User: The target is a pentapeptide repeat protein from Crocosphaera watsonii: MPTFLHRVNLQKSNLKQSNLQGAWLVDAQLMEANLQETNFNYANLKGANLAGANLTHSRLDSAVLEQVNFCGTIMSNGAISLKGCSVQGIYDFSPNNYRKHYSINRSFD

The starting design is a 76-residue minibinder: MEGVSPEEAIKLIEEGLSKKPKTENDKLFNRIHRRALKLLKKKLKSKSEKSRRRARRILREAAEIVKEYYKKKKKQ

Co-folded model of the target and the binder:
Amino acid sequence: MPTFLHRVNLQKSNLKQSNLQGAWLVDAQLMEANLQETNFNYANLKGANLAGANLTHSRLDSAVLEQVNFCGTIMSNGAISLKGCSVQGIYDFSPNNYRKHYSINRSFD
Amino acid sequence: MEGVSPEEAIKLIEEGLSKKPKTENDKLFNRIHRRALKLLKKKLKSKSEKSRRRARRILREAAEIVKEYYKKKKKQ
């Protein structure tokens, strides 16, 4: 079972060098997170908000990236993306309005 | 932002971001774009012409985004 982090709020979290291979991160809130060197290979990030996140040296092979917001995100190659900066709702995040619920079906490797 | 120099783009971004944020969304917007601006200023000094050229293009895009974001806020 993949790591289940659906709709998790990880804004400003430090996940540097984490192994999230195959993780289920649909609609996750990762704004301004430190995701340097994180392994997202095969992860499902559909709809995730990565605005302002740092993905430098992360791995994204076969990751699902549909509808991901990359506004101001530092991409894996160090380039800055502005994709999604005009999307309505990117900035409607209210602190703690979503229930934080971590569903982990297996331990992280 | 046709014909806007990098210096003009930076000025426009700084002017937009100097406005007092009214909402948590404004605060997030400002933090994201301030960091992008800091990094883009650094890339303008890159030894790589490709990196400098890309930084200039992204600066103009960011100036447009900041201008439009706060243009909408004037109507509220």

Where do they meet?

Reply: The binder's second helix runs from the target's Met31, Glu32 and Tyr91, past Ala51 and Gly52, to Ile74 and Ile80. Its third helix lies against the target's Leu82, Cys85 and Tyr91. All structures and binding effects here come from computation, not experiment.

User: What does Asn25→Trp + Phe29→Glu + Ile32→Trp do to the binder?

Reply: It is predicted to be very harmful, leaving no reliable pose. Originally, Asn25 hydrogen-bonds to the target's backbone around Tyr91, Phe29 rests on that tyrosine, and Ile32 fits against the target's Ala51, Gly52 and Cys71. Added bulk or charge could disrupt any of these.

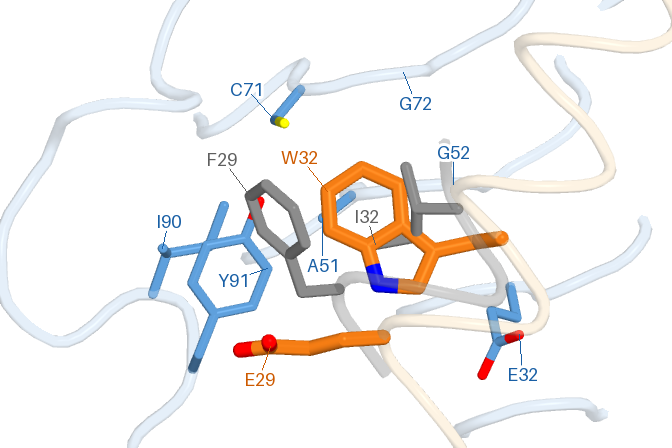
Ile32→Trp and Phe29→Glu overlaid on the earlier pose near Ala51, Gly52 and Tyr91, with old side chains gray, new ones orange and target residues blue. Dashes in these pictures mark polar contacts in a single prediction; the text follows the consensus of the predictions, so the two can differ.

User: And Lys43→Arg + Ile58→Asp?

Reply: Predicted binding is improved, making this the best design so far. Arg43, like the lysine, only grazes the target near Ile80, while Asp58 gives up the isoleucine's packing on the target's Leu82. These contacts don't explain the gain.

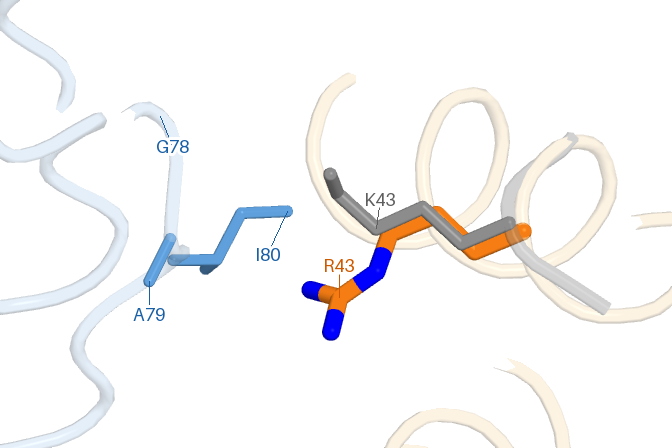
Lys43→Arg beside the target's Gly78, Ala79 and Ile80.

User: What about Leu28→Asp?

Reply: This candidate ranks far lower, with no dependable pose. Leu28 nestles against the target's Met31, Glu32 and Tyr91. Aspartate probably sacrifices that nonpolar contact while bringing a negative charge near Glu32.

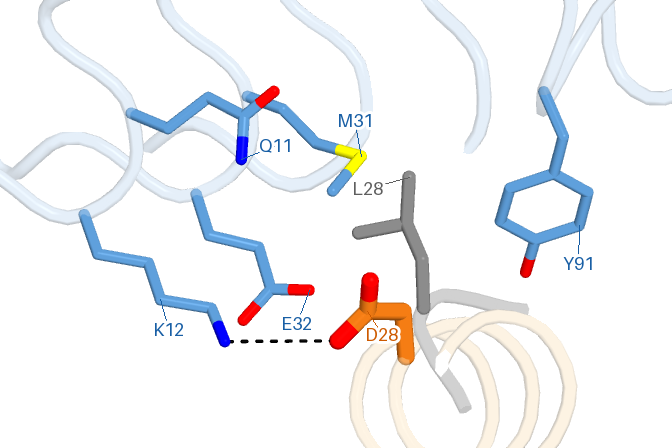
Leu28→Asp near the target's Met31, Glu32 and Tyr91.

User: How does Ile32→Thr + Arg35→Gln fare?

Reply: The pair is predicted to impair binding severely, and placement becomes uncertain. Ile32 covers the target's Ala51, Gly52 and Cys71, while Arg35 hydrogen-bonds to its backbone at Gly52 and Gly72. Threonine offers less nonpolar surface and glutamine less reach, so either could be responsible.

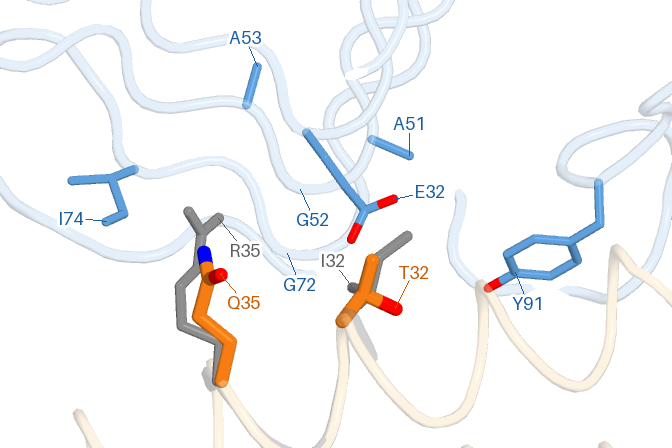
Ile32→Thr and Arg35→Gln overlaid on the earlier pose near the target's Ala51, Gly52 and Gly72.

User: Phe29→Tyr + Glu61→Ala + Tyr69→Trp?

Reply: Predicted binding is sharply reduced, and no convincing complex emerges. Phe29 and Tyr69 both lean on the target's Tyr91, and Glu61 on its Leu82. Larger rings might crowd the first spot, or alanine leave the second uncovered.

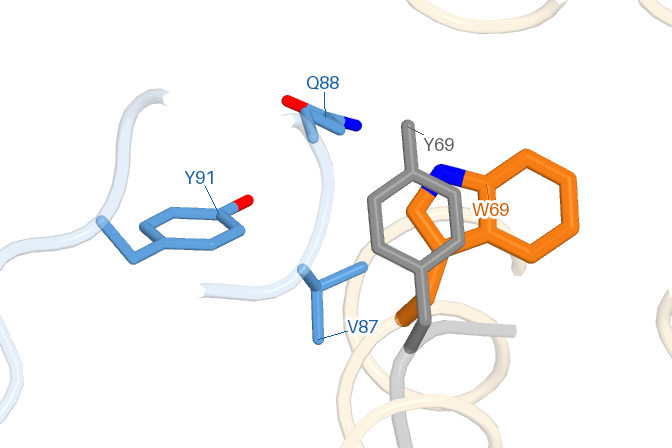
Tyr69→Trp near the target's Val87, Gln88 and Tyr91.

User: What happens with Leu28→Val + Glu61→Lys + Ile65→Glu?

Reply: It ranks much lower, again without a trustworthy pose. Valine shortens the side chain facing the target's Met31, lysine reverses a charge beside its Leu82, and glutamate replaces nonpolar contact with its Leu82 and Cys85. Their effects cannot be separated.

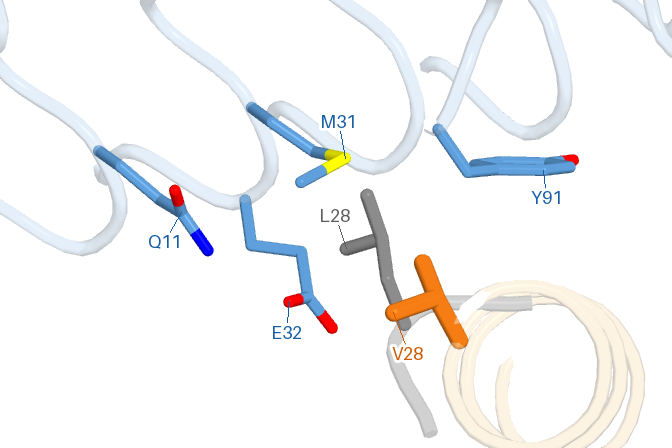
Leu28→Val near the target's Met31, Glu32 and Tyr91.

User: And His33→Phe?

Reply: This substitution is predicted to be helpful and joins the best design so far. Histidine only brushes the target, whereas phenylalanine settles against its Cys71, Leu82 and Cys85. A larger, nonpolar ring seems to fill this hydrophobic patch better.

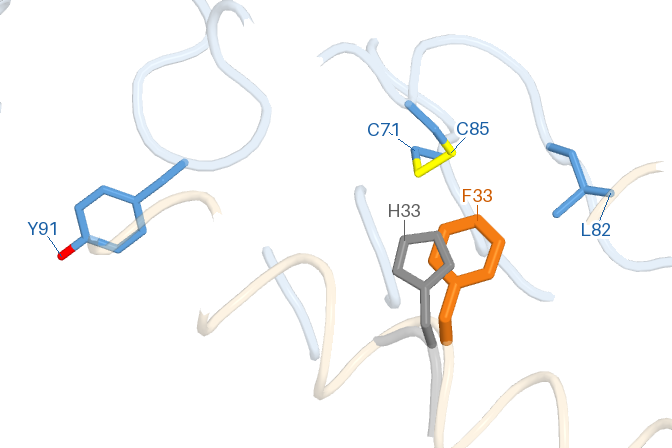
His33→Phe among the target's Cys71, Leu82, Cys85 and Tyr91.

User: What about Phe33→Tyr + Ala62→Gly?

Reply: The combination is predicted to be strongly harmful, with no credible pose. Tyrosine adds a hydroxyl at the patch Phe33 fills. Ala62 hardly reaches the target's Leu82, but glycine could destabilize the binder's third helix.

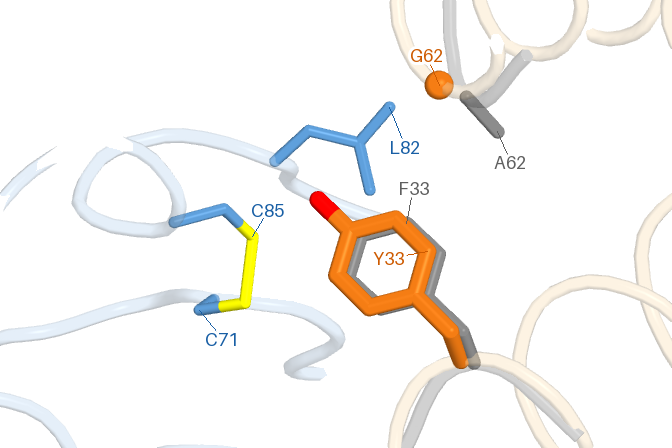
Phe33→Tyr and Ala62→Gly near the target's Cys71, Leu82 and Cys85.

User: And Glu24→Leu + Ala62→Gly?

Reply: This ranks far lower. Leu24 skims the target's Tyr91 and Phe93, where glutamate has no lasting contact. Ile32 gains contacts, but Phe33 loses the target's Leu82 and Leu28 its Glu32. Gly62 appears in both of these candidates, making it a suspect, though it is never tested alone.

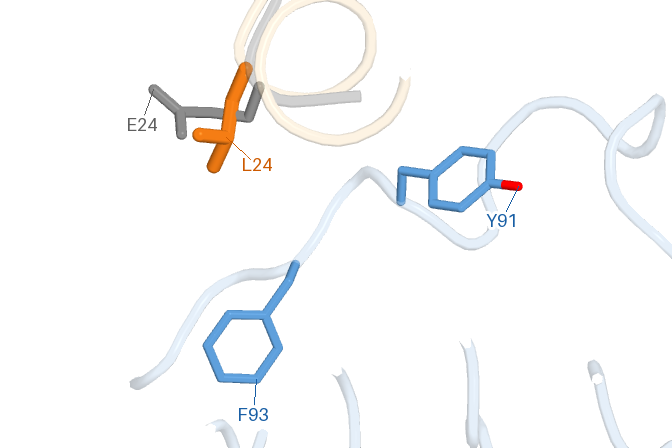
Glu24→Leu near the target's Tyr91 and Phe93.

User: What does Ile65→Val do?

Reply: It is predicted to impair binding. Isoleucine touches both Leu82 and Cys85 of the target, while valine, one carbon smaller, keeps only Cys85. The extra reach appears to matter.

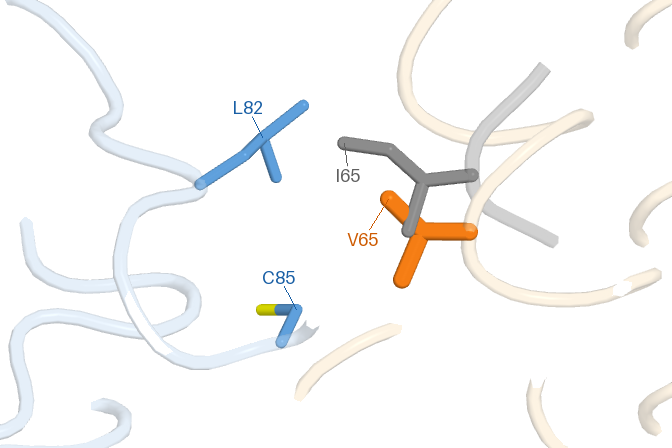
Ile65→Val beside the target's Leu82 and Cys85.

User: Glu24→Asp + Arg31→Tyr + Lys73→Phe?

Reply: Predicted binding is greatly reduced. Binder positions 24 and 73 make no consistent contact before or after. Tyr31 rests against the target's Glu32 but cannot form arginine's salt bridge with it. That loss is the likeliest cause, even though Arg31 also sits near the target's positive Lys12.

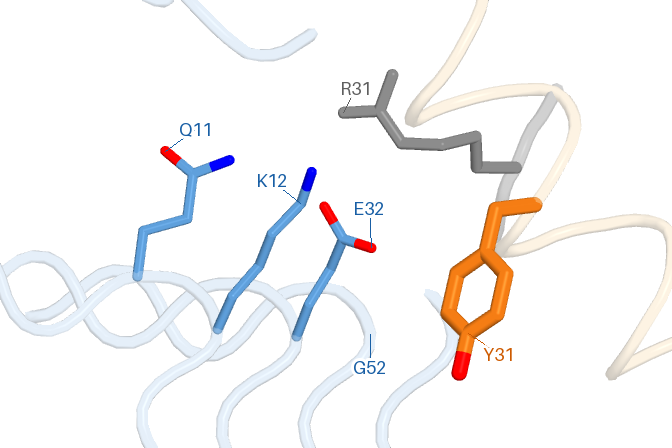
Arg31→Tyr near the target's Lys12 and Glu32.

User: How about Arg35→Ile + Arg43→Ile?

Reply: The candidate ranks lower. Arg35 hydrogen-bonds to the target's backbone at Gly52 and Gly72, and in this model Arg43 does so at Gly78. Isoleucine side chains cannot make such bonds, which plausibly explains the drop: Ile35 just grazes the target's Ile74, and Ile43 makes no steady contact.

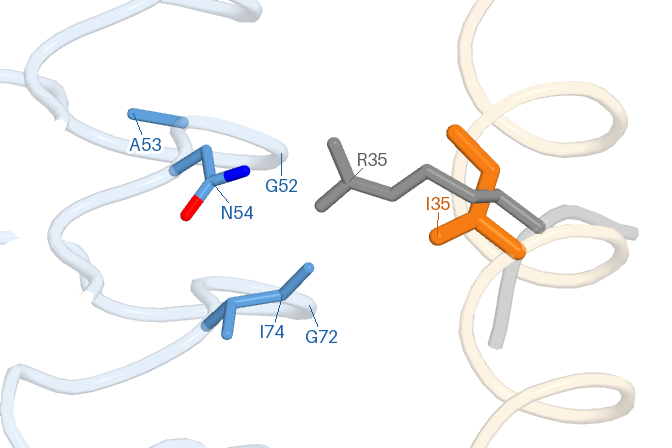
Arg35→Ile near the target's Gly52, Gly72 and Ile74.

User: And Glu24→Lys + Tyr69→Thr + Lys74→Tyr?

Reply: Together they are predicted to be harmful. Binder positions 24 and 74 stay out of regular contact. Tyr69, now against the target's Val87, becomes a threonine that scarcely reaches its Tyr91, and Ile65 loses the target's Leu82. Thinner packing along the third helix may be the cost.

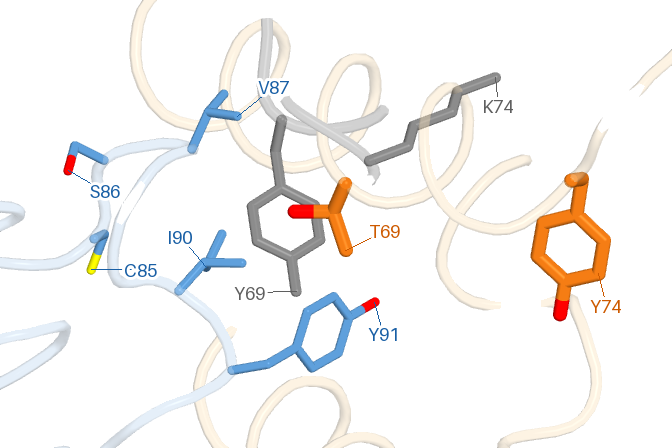
Tyr69→Thr and Lys74→Tyr with the target's Val87, Ile90 and Tyr91.

User: What about Asn25→Gln + Phe33→Glu?

Reply: Predicted binding is much reduced. Gln25 loses asparagine's hydrogen bond to the target's Tyr91 backbone, and Glu33 keeps only Cys85 of the hydrophobic patch, where a charge is probably unwelcome. The binder shifts, giving Phe29 new contacts but breaking Arg35's bond to the target's Gly72.

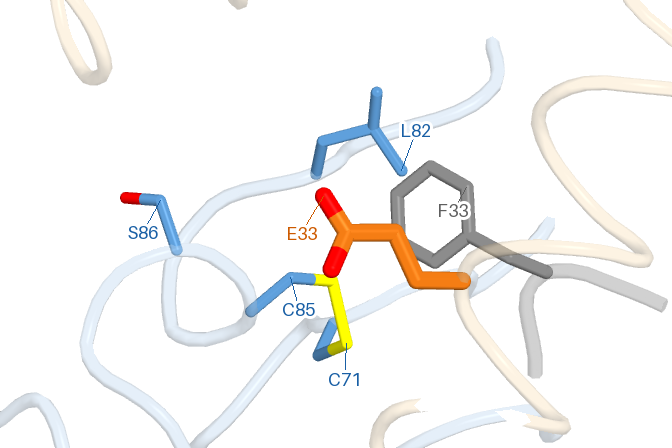
Phe33→Glu near the target's Cys71, Leu82 and Cys85.

User: Leu28→Phe + Glu61→Asp?

Reply: This pair ranks far lower. Phe28 keeps the target's Met31 and gains Ala51, but loses leucine's contacts with Glu32, Ile90 and Tyr91. The shorter Asp61 hardly reaches the target's Leu82, and Tyr69 leaves its Val87. Shape may matter even when the chemistry stays similar.

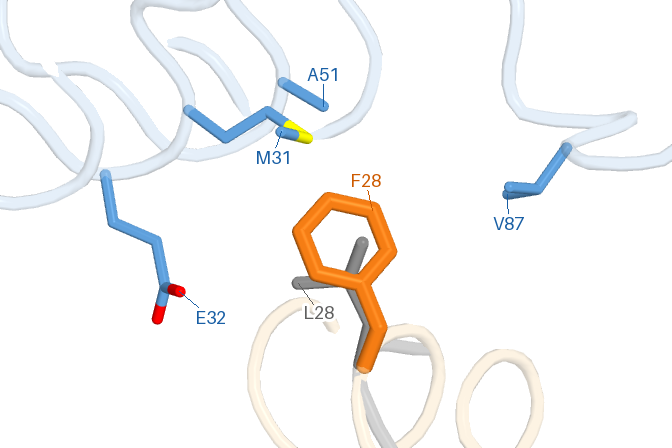
Leu28→Phe near the target's Met31, Glu32 and Ala51, with the old binder overlaid on the new pose.

User: And Asn25→Glu + Ala36→Val + Asp58→Leu?

Reply: These are predicted to improve binding, and the candidate becomes the best design so far. In a shifted pose, Glu25 lies against the target's Phe93 instead of Ile90 and Tyr91, Val36 lightly touches its Gly72, and Leu58 restores packing on its Leu82. Arg35 loses its bond to Gly72. Better nonpolar contact may contribute, but no single substitution can be credited.

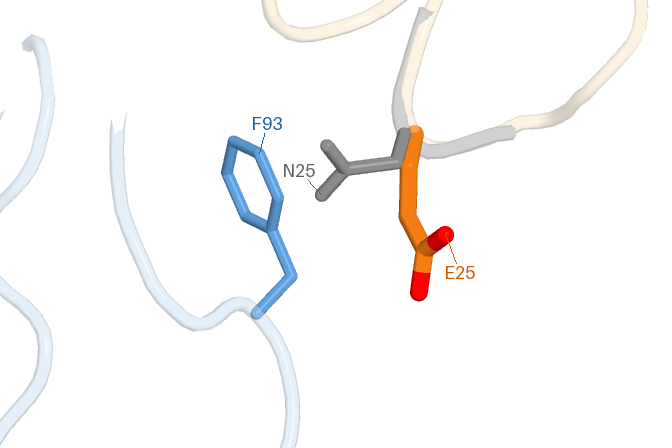
Asn25→Glu beside the target's Phe93, with the old binder overlaid on the new pose.

User: What about Phe33→Tyr + Leu40→Thr + Leu58→Gln?

Reply: Predicted binding is essentially unchanged, so these are not carried forward. Tyr33 keeps the target's Cys71 and Cys85 but loses Leu82, and Thr40 largely withdraws from its Ile80. Gln58 still contacts Leu82 and adds a hydrogen bond to Ile80's backbone. As the pose shifts, Glu25 gains bonds to the target's backbone while Arg43 and Ile65 lose packing, so gains and losses may cancel.

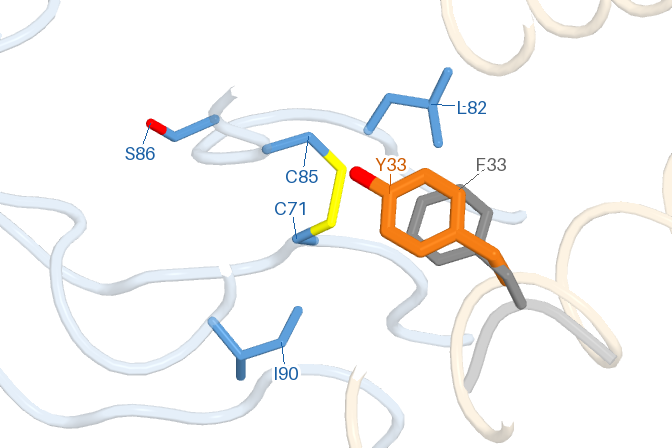
Phe33→Tyr near the target's Cys71, Leu82 and Cys85.

User: Which design is best overall?

Reply: The one carrying Asn25→Glu + His33→Phe + Ala36→Val + Lys43→Arg + Ile58→Leu relative to the start. It ranks far higher than the starting design, and its interface is predicted with confidence: MEGVSPEEAIKLIEEGLSKKPKTEEDKLFNRIFRRVLKLLKKRLKSKSEKSRRRARRLLREAAEIVKEYYKKKKKQ

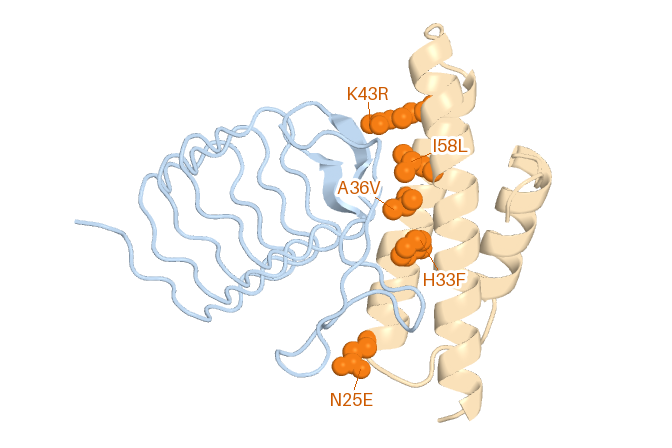
The final complex, with the target pale blue, the binder pale orange and side chains that differ from the start as orange spheres.

User: So what does this target want from a binder?

Reply: The predictions favor well-fitted nonpolar side chains. The clearest cases, each tested alone, are Phe33 against the target's Cys71, Leu82 and Cys85, Ile65 reaching both Leu82 and Cys85, and Leu28 against Met31. The binder's Phe29, Ile32, Leu39 and Leu40 extend that surface across the target's Ile90, Ala51, Ile74 and Ile80, and Glu25 and Glu61 lie against its Phe93 and Leu82. Binder position 58 accepts varied chemistry.

They also favor three arginines, though only on evidence from combined substitutions: Arg31 pairing with the target's Glu32, and Arg35 and Arg43 hydrogen-bonding to its backbone at Gly52 and Gly78.

They argue against aspartate at binder position 28 and a shorter side chain at 65. Less directly, they discourage charge at 33 or 65, glycine at 62, and replacing Ile32 or Tyr69.